The binder covered a broad face of its target, a bacterial cupin: an exposed β-strand edge, a neighbouring patch of proline, tyrosine and small nonpolar side chains, and a loop near the N-terminus. It was an 86-residue minibinder that paired one of its strands with that edge and laid the rest of its sheet across the patch. Nothing was measured in a laboratory; every structure and every effect was a computed prediction.

Target sequence: MPDLARLRADQTTDDQASPSVPYYHMWTGPGGVSRLNPAAMTGFGQKSVGGGAAPQWLRPFPGEVEAVSFAVLPVGWVGEWHESPKPQWVVPLSGRWFLETMDGVRAEMGPGDLHFGQDQETNGEKGHRSGQIGDEPCVQLIVQFRVSPGAATPEPF

Starting binder, the first baseline: HVQYDKNNLYLHILIRKEKKGYHVFEYVVKYDPKRKSFMLKKVYAGVLKSEEEMLKEVMKVVKKQEKEAKKEGLKFVILVVYRNLD

Backbone model:
């Protein structure tokens, strides 16, 4: 069992907790082996964005966006091993798909899931494998960055 | 990093402590022989306002997954990542 005794928290009078957003991080680990790690984005702050609007929870994401695109994986589509062309978020909007990394780990994703992929510089440029799941196409929003905004660690954000 | 074993069930526990609570996410990794891969699946996500509530919910999932591992004859392995963001 892990030592959870170190997780003691001081009580606070503030009842409002910030949100968090789970994601998968795909990255190039030691030895040029791509890996898929579960992660959680935190550090949201409340801000009013203007016009008298009630505050919302925002977590600005660092980095310089290079491109925004949409992809559609047809039913039955299975990709060959390849690296992500750029550091990128991939967000399914409909349908489902999977990612598989060189260490043999696989995650299946649909609407509400997302991953940040930065599996460049892998051994032999092998990267990852992916494919569509189920009986409808997988429609994805892809946000690509010029250079990675996060470290090559299991949980960069 | 973790090199996964086909004979193990892994429970990843991610805990983020902020001023206003604990964010907890738990994932299971288990080998699927049909897919010939280790399936990574989220099994819990929540925000708990006290350490006591957080530990209670974490241990509830731990006990559930330990039972599942025993049913399948798998070794049970827990991996914890705690970050204090206060």
């Amino acid at each position: 069992m892990p030592d959870l005794a170190r997780l003691r928290a001081d009580q606070t009078t503030d009842d409002q907790a910030s949100p968090s957003v789970p994601y998968y991080h795909m990255w190039t680990g030691p030895g040029g082996v791509s890996r898929l790690n579960p992660a959680a984005m935190t550090g949201f702050g409340q801000k009013s964005v203007g016009g008298g609007a009630a505050p919302q929870w925002l977590r600005p994401f660092p980095g310089e966006v290079e491109a925004v695109s949409f992809a559609v994986l047809p039913v039955g589509w299975v990709g060959e091993w390849h690296e992500s062309p750029k550091p990128q978020w991939v967000v399914p909007l409909s349908g489902r798909w999977f990612l598989e990394t060189m260490d043999g780990v696989r995650a299946e994703m649909g609407p509400g899931d997302l991953h940040f992929g930065q599996d460049q510089e892998t051994n032999g440029e092998k990267g990852h494998r992916s494919g569509q799941i189920g009986d409808e196409p997988c429609v994805q929003l892809i946000v690509q960055f010029r250079v990675s905004p996060g470290a090559a660690t299991p949980e960069p954000f | 990093h973790v090199q996964y074993d086909k004979n193990n069930l892994y429970l990843h526990i991610l805990i983020r402590k902020e001023k206003k609570g604990y964010h907890v996410f738990e994932y299971v990794v288990k080998y699927d022989p049909k897919r010939k891969s280790f399936m990574l699946k989220k099994v819990y996500a929540g925000v708990l306002k006290s350490e006591e509530e957080m530990l209670k919910e974490v241990m509830k999932v731990v006990k559930k997954q330990e039972k599942e591992a025993k049913k399948e004859g798998l070794k049970f392995v827990i991996l914890v990542v705690y970050r204090n963001l206060d």

The first mutant was Y27K/L40H. Binder Y27 had rested on target Y24 and P38, while binder L40 had touched both of these, plus L36 and V105, and shared a backbone hydrogen bond with target R106. With this pair, the binder was predicted to bind far less avidly. No reliable pose emerged. Polar side chains probably suited this nonpolar patch poorly, though the two effects could not be separated.

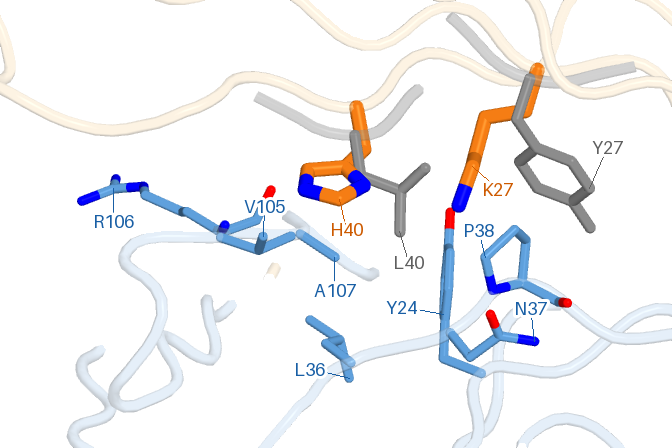
Y27K/L40H laid onto the earlier pose, with old side chains in gray, new ones in orange, and target residues including Y24, P38 and V105 in blue. Only one of the repeated predictions is pictured each time, with dashes for its possible hydrogen bonds; the text goes by what most predictions agree on, which may be fewer bonds.

F25P replaced a binder strand residue that had lain against target S20, P22 and A40. Predicted binding suffered. The proline reached only A40, so lost packing was a likely cause, and its lack of a backbone NH may also have unsettled the strand.

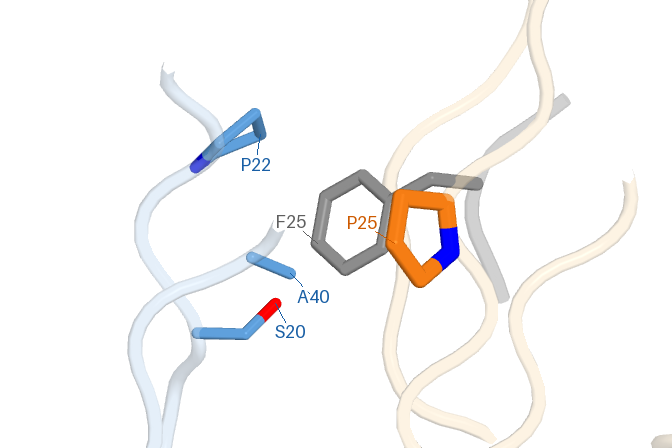
F25P beside target S20, P22 and A40.

The binder was next changed by H23W, on the same strand, where histidine had touched target S20 and T42. What followed was a computed enhancement of binding, and this mutant became the baseline. The tryptophan lay on target P19 and S20 and hydrogen-bonded to the backbone of target S18. Its larger ring apparently fitted the loop well enough to outweigh contacts lost by binder L14 and E18.

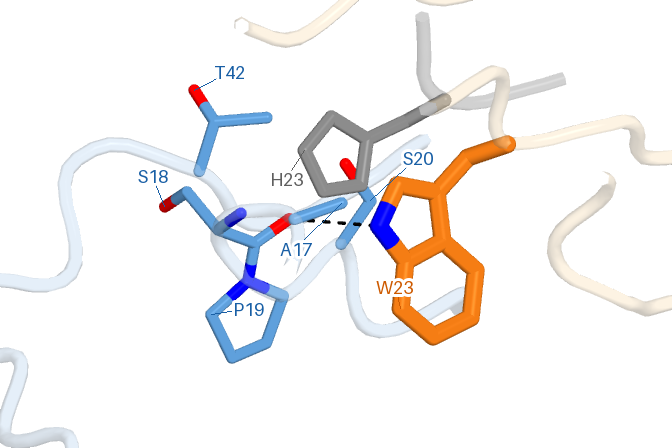
H23W with target S18, P19, S20 and T42.

R35F/K42F removed two positive charges: binder R35 had leaned on the like-charged target R106, and binder K42 had formed a salt bridge with target D113. Modelled engagement was greatly reduced relative to the baseline. F35 still touched R106, but F42 met target P22 and P38, and the binder shifted. Losing the salt bridge may have contributed, although either substitution could have been responsible.

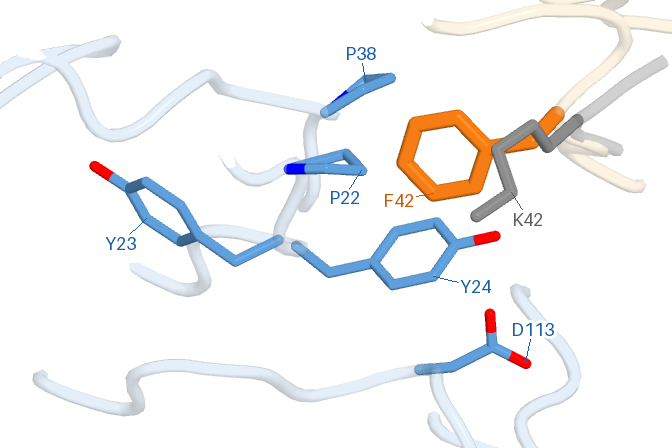
K42F among target P22, Y24, P38 and D113.

A single substitution, M39Y, was made in the binder's pairing strand, where methionine had lain along target R106 and E108. The predicted outcome was a steep decline. The binder could no longer be placed with confidence, leaving no contacts to interpret; perhaps a rigid ring could not follow those long side chains as methionine had.

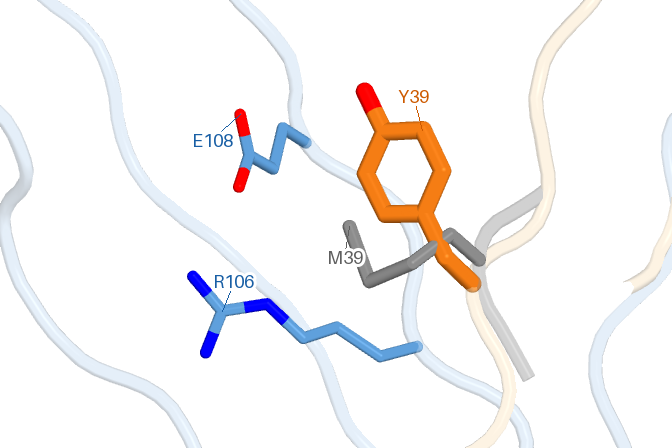
M39Y next to target R106 and E108.

In K20Q/F38W, the binder's lysine had touched target D14, D15 and Q16, forming a salt bridge with D15. Its phenylalanine had covered target G104 and V105, with backbone hydrogen bonds to G104 and R106. This mutant was expected to bind much less avidly. In a shifted pose, Q20 touched only target A17, and W38 kept the backbone bonds but left V105. Either loss might have mattered.

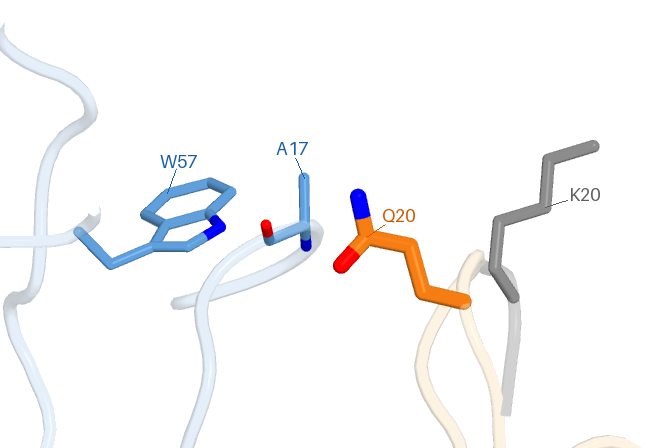
K20Q near target A17 and W57, with the old binder laid onto the new pose.

R35D reversed the charge of the binder loop residue that had sat against target R106. Computed binding suffered badly. The aspartate formed a salt bridge with R106, but also approached the negative target E108, and the pose moved, taking binder F25 off target S20 and binder Y27 off target Y24. Relieving one repulsion had seemingly created another.

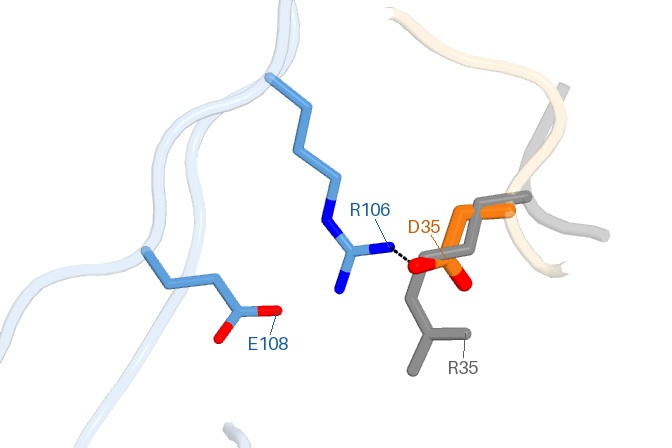
R35D with target R106 and E108.

Q3D/V81N altered binder Q3, which had no stable partner, and binder V81, which had touched target F157. An enhancement of predicted binding followed, and both substitutions entered the baseline. D3 formed a salt bridge with target R35, and N81 a hydrogen bond with target E155. Both plausibly gave charged target side chains a complementary partner, but neither was tested alone.

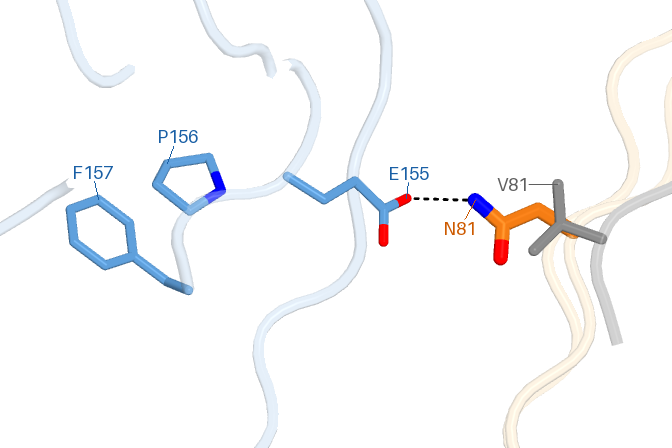
V81N beside target E155, P156 and F157.

E18S/G21K flanked the turn between the binder's first two strands, where E18 had touched target A17 and G21 had made no lasting contact. Modelled engagement improved relative to the baseline, and the pair was carried forward. The serine met target A17 and S18 and hydrogen-bonded to the latter's backbone, a bond that binder W23 gave up. Binder K19, K21 and W23 all gained contact with A17, suggesting that the whole turn fitted the target loop more closely.

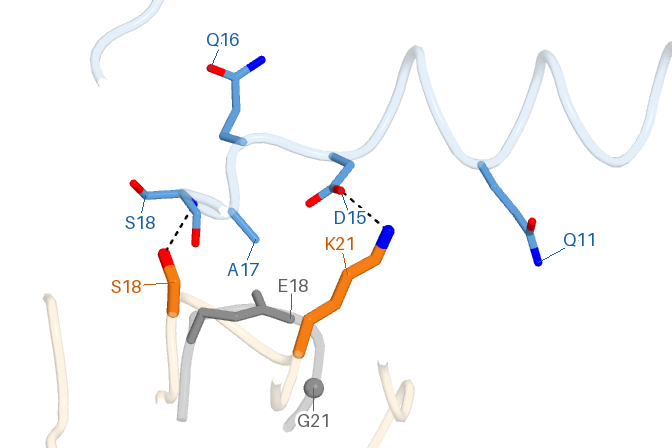
E18S/G21K along target D15, Q16, A17 and S18.

S18I/K42R exchanged that hydrogen-bonding binder serine and the lysine paired with target D113. The outcome for predicted binding was a decline. R42 preserved the salt bridge, whereas I18 kept the serine's packing without its hydrogen bond. Binder W23 recovered its own bond but no longer rested on target A17 and S18. The branched side chain may have crowded the loop, though the arginine was not ruled out.

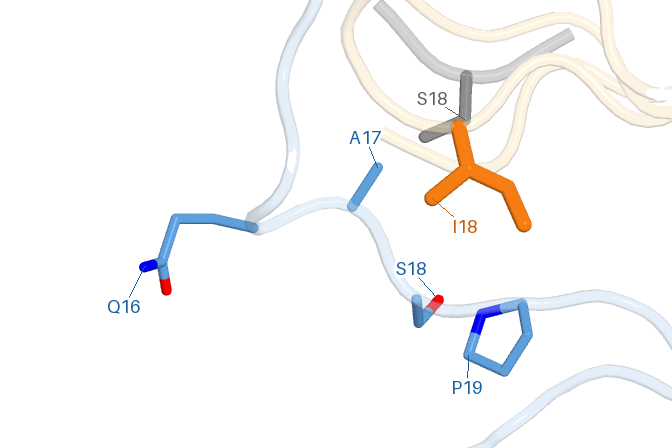
S18I against target Q16, A17, S18 and P19.

In S37N/F38Y, binder S37 had only grazed target E100, G104 and R106, while F38 had covered target G104 and V105. The binder was expected to bind much as before, and the baseline was kept. N37 settled against G104 and R106, and Y38 retained the phenylalanine's packing and backbone bonds, so the added hydroxyl appeared to be tolerated.

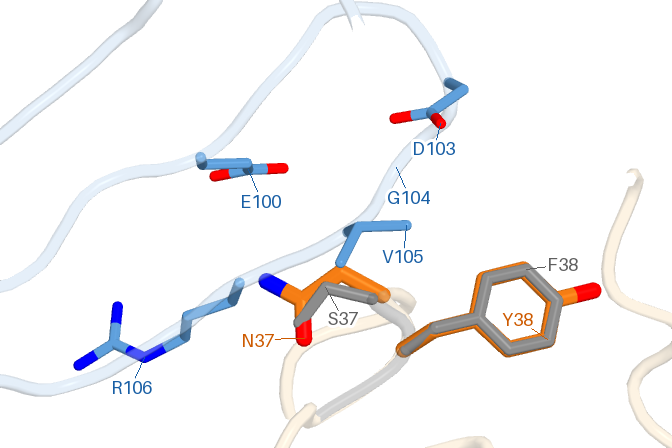
S37N/F38Y with target E100, G104, V105 and R106.

H1Q/R83K altered both ends of the binder: H1 had rested on target W27, P30 and R35, and R83 had brushed target T42 and E155. Computed binding was essentially unaffected, and neither substitution was retained. Q1 lost P30, while K83 formed a salt bridge with E155. These peripheral differences were presumably minor or offset each other.

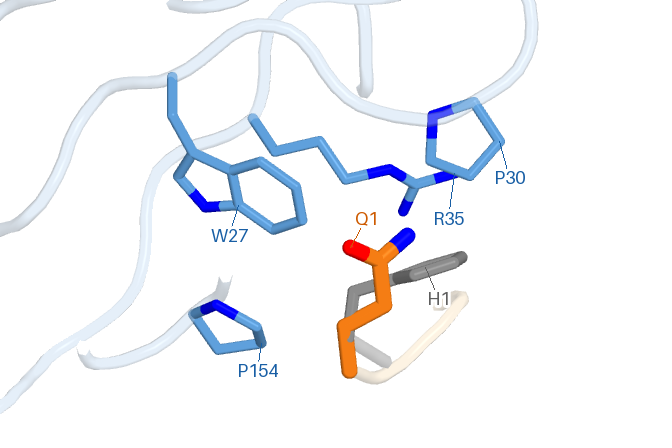
H1Q near target W27, P30 and R35.

The binder was then changed by R16D/R83Y. Its R16 had stretched across target S20, A40 and T42 and formed a salt bridge with E155, which binder R83 had only skimmed. Predicted binding was impaired. D16 contacted just S20, with a hydrogen bond, while Y83 lay on A40, T42 and E155 and hydrogen-bonded to E155 and the A40 backbone. These gains probably failed to replace the reach and charge of R16, although the pairing left the cause uncertain.

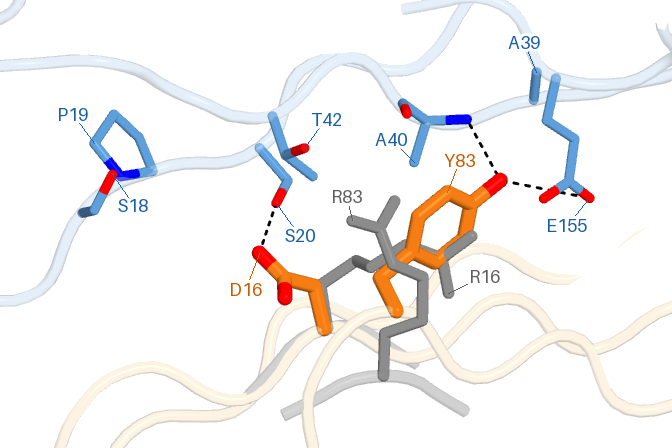
R16D/R83Y among target S20, A40, T42 and E155.

R35E/F38R replaced the binder arginine beside target R106 and the ring over target G104 and V105. Modelled engagement fell far below the baseline. E35 formed a salt bridge with R106, and R38 kept the backbone bonds but lost the packing. The pose shifted, and binder D3 parted from target R35. Losing the ring may have hurt, but an acid at binder position 35 had already been costly alone.

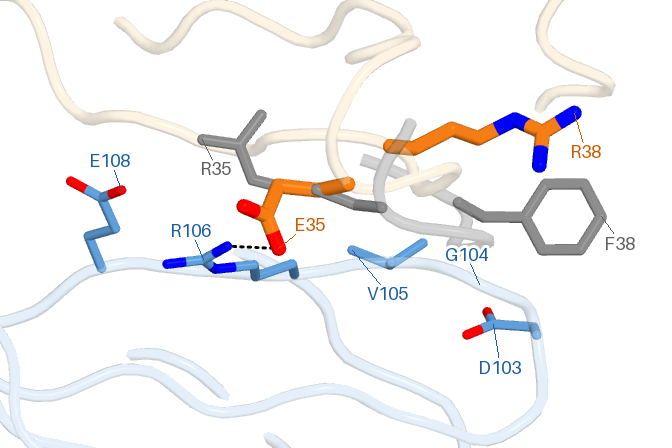
R35E/F38R with target G104, V105, R106 and E108.

S18M changed only the binder serine that had touched target A17 and bonded to the backbone of target S18. The computed outcome was a decline in binding. Methionine touched both residues but made no hydrogen bond. As isoleucine had behaved similarly, the position seemed to prefer a small polar side chain to nonpolar bulk.

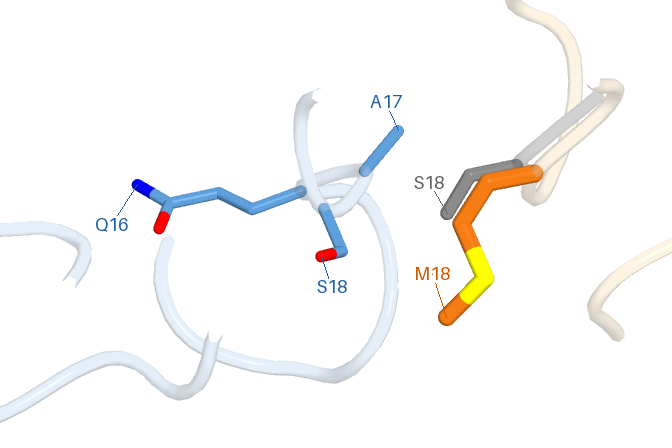
S18M beside target Q16, A17 and S18.

H1Q alone replaced the binder histidine lying on target W27, P30 and R35. The binder was predicted to bind about as before, and the baseline stood. Glutamine kept the same partners, suggesting that the imidazole ring was dispensable.

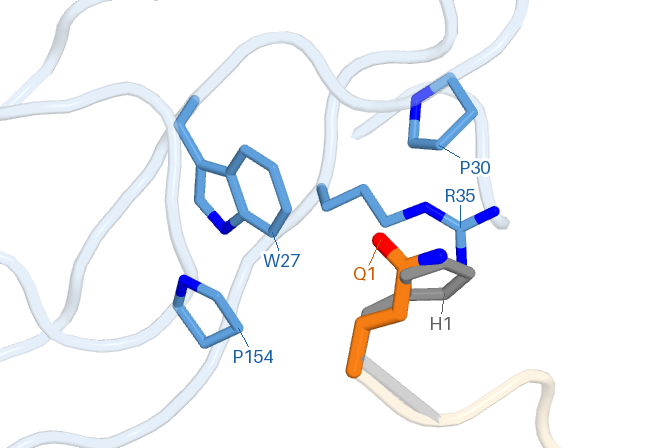
H1Q with target W27, P30, R35 and P154.

The best design combined H23W, Q3D/V81N and E18S/G21K. It was predicted to bind far better than the starting binder, through a confidently modelled interface.

Final binder: HVDYDKNNLYLHILIRKSKKKYWVFEYVVKYDPKRKSFMLKKVYAGVLKSEEEMLKEVMKVVKKQEKEAKKEGLKFVILVNYRNLD

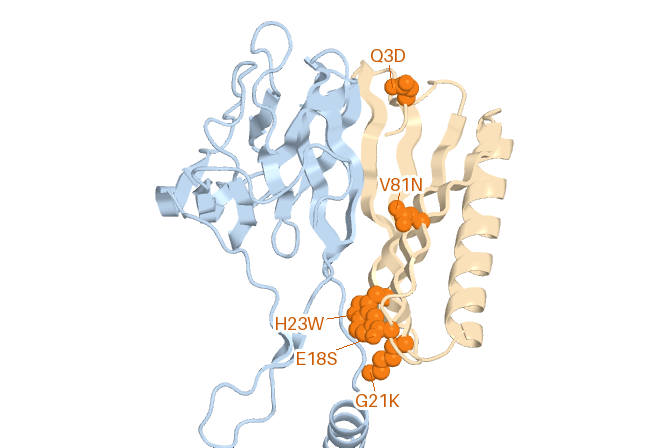
The whole final complex, with the target in pale blue, the binder in pale orange, and side chains that differ from the start as orange spheres.

The predictions favored a binder whose positions 38 and 40 paired backbone to backbone with target G104 and R106. Around that pairing they favored phenylalanine or tyrosine at binder position 38 to cover target V105, a flexible methionine at 39, and the largely nonpolar F25, Y27 and L40 over target P22, Y24 and P38. Along the target loop from A17 to S20, they preferred a broad aromatic ring at binder position 23 and a small hydrogen-bonding residue at 18, accompanied by lysine at 21. At the rim, the favored design matched binder D3, R16 and K42 with the opposite charges of target R35, E155 and D113, respectively, while binder positions 1, 37 and 83 tolerated conservative changes.

The predictions disfavored proline at binder position 25, tyrosine at 39, nonpolar bulk at 18 and, on the evidence of paired substitutions, polar replacements at 27 and 40 or tryptophan or arginine at 38. They also favored keeping binder R35 despite its like-charged neighbour: every mutant that replaced it shifted the pose and was predicted to bind far worse, even when a new salt bridge formed.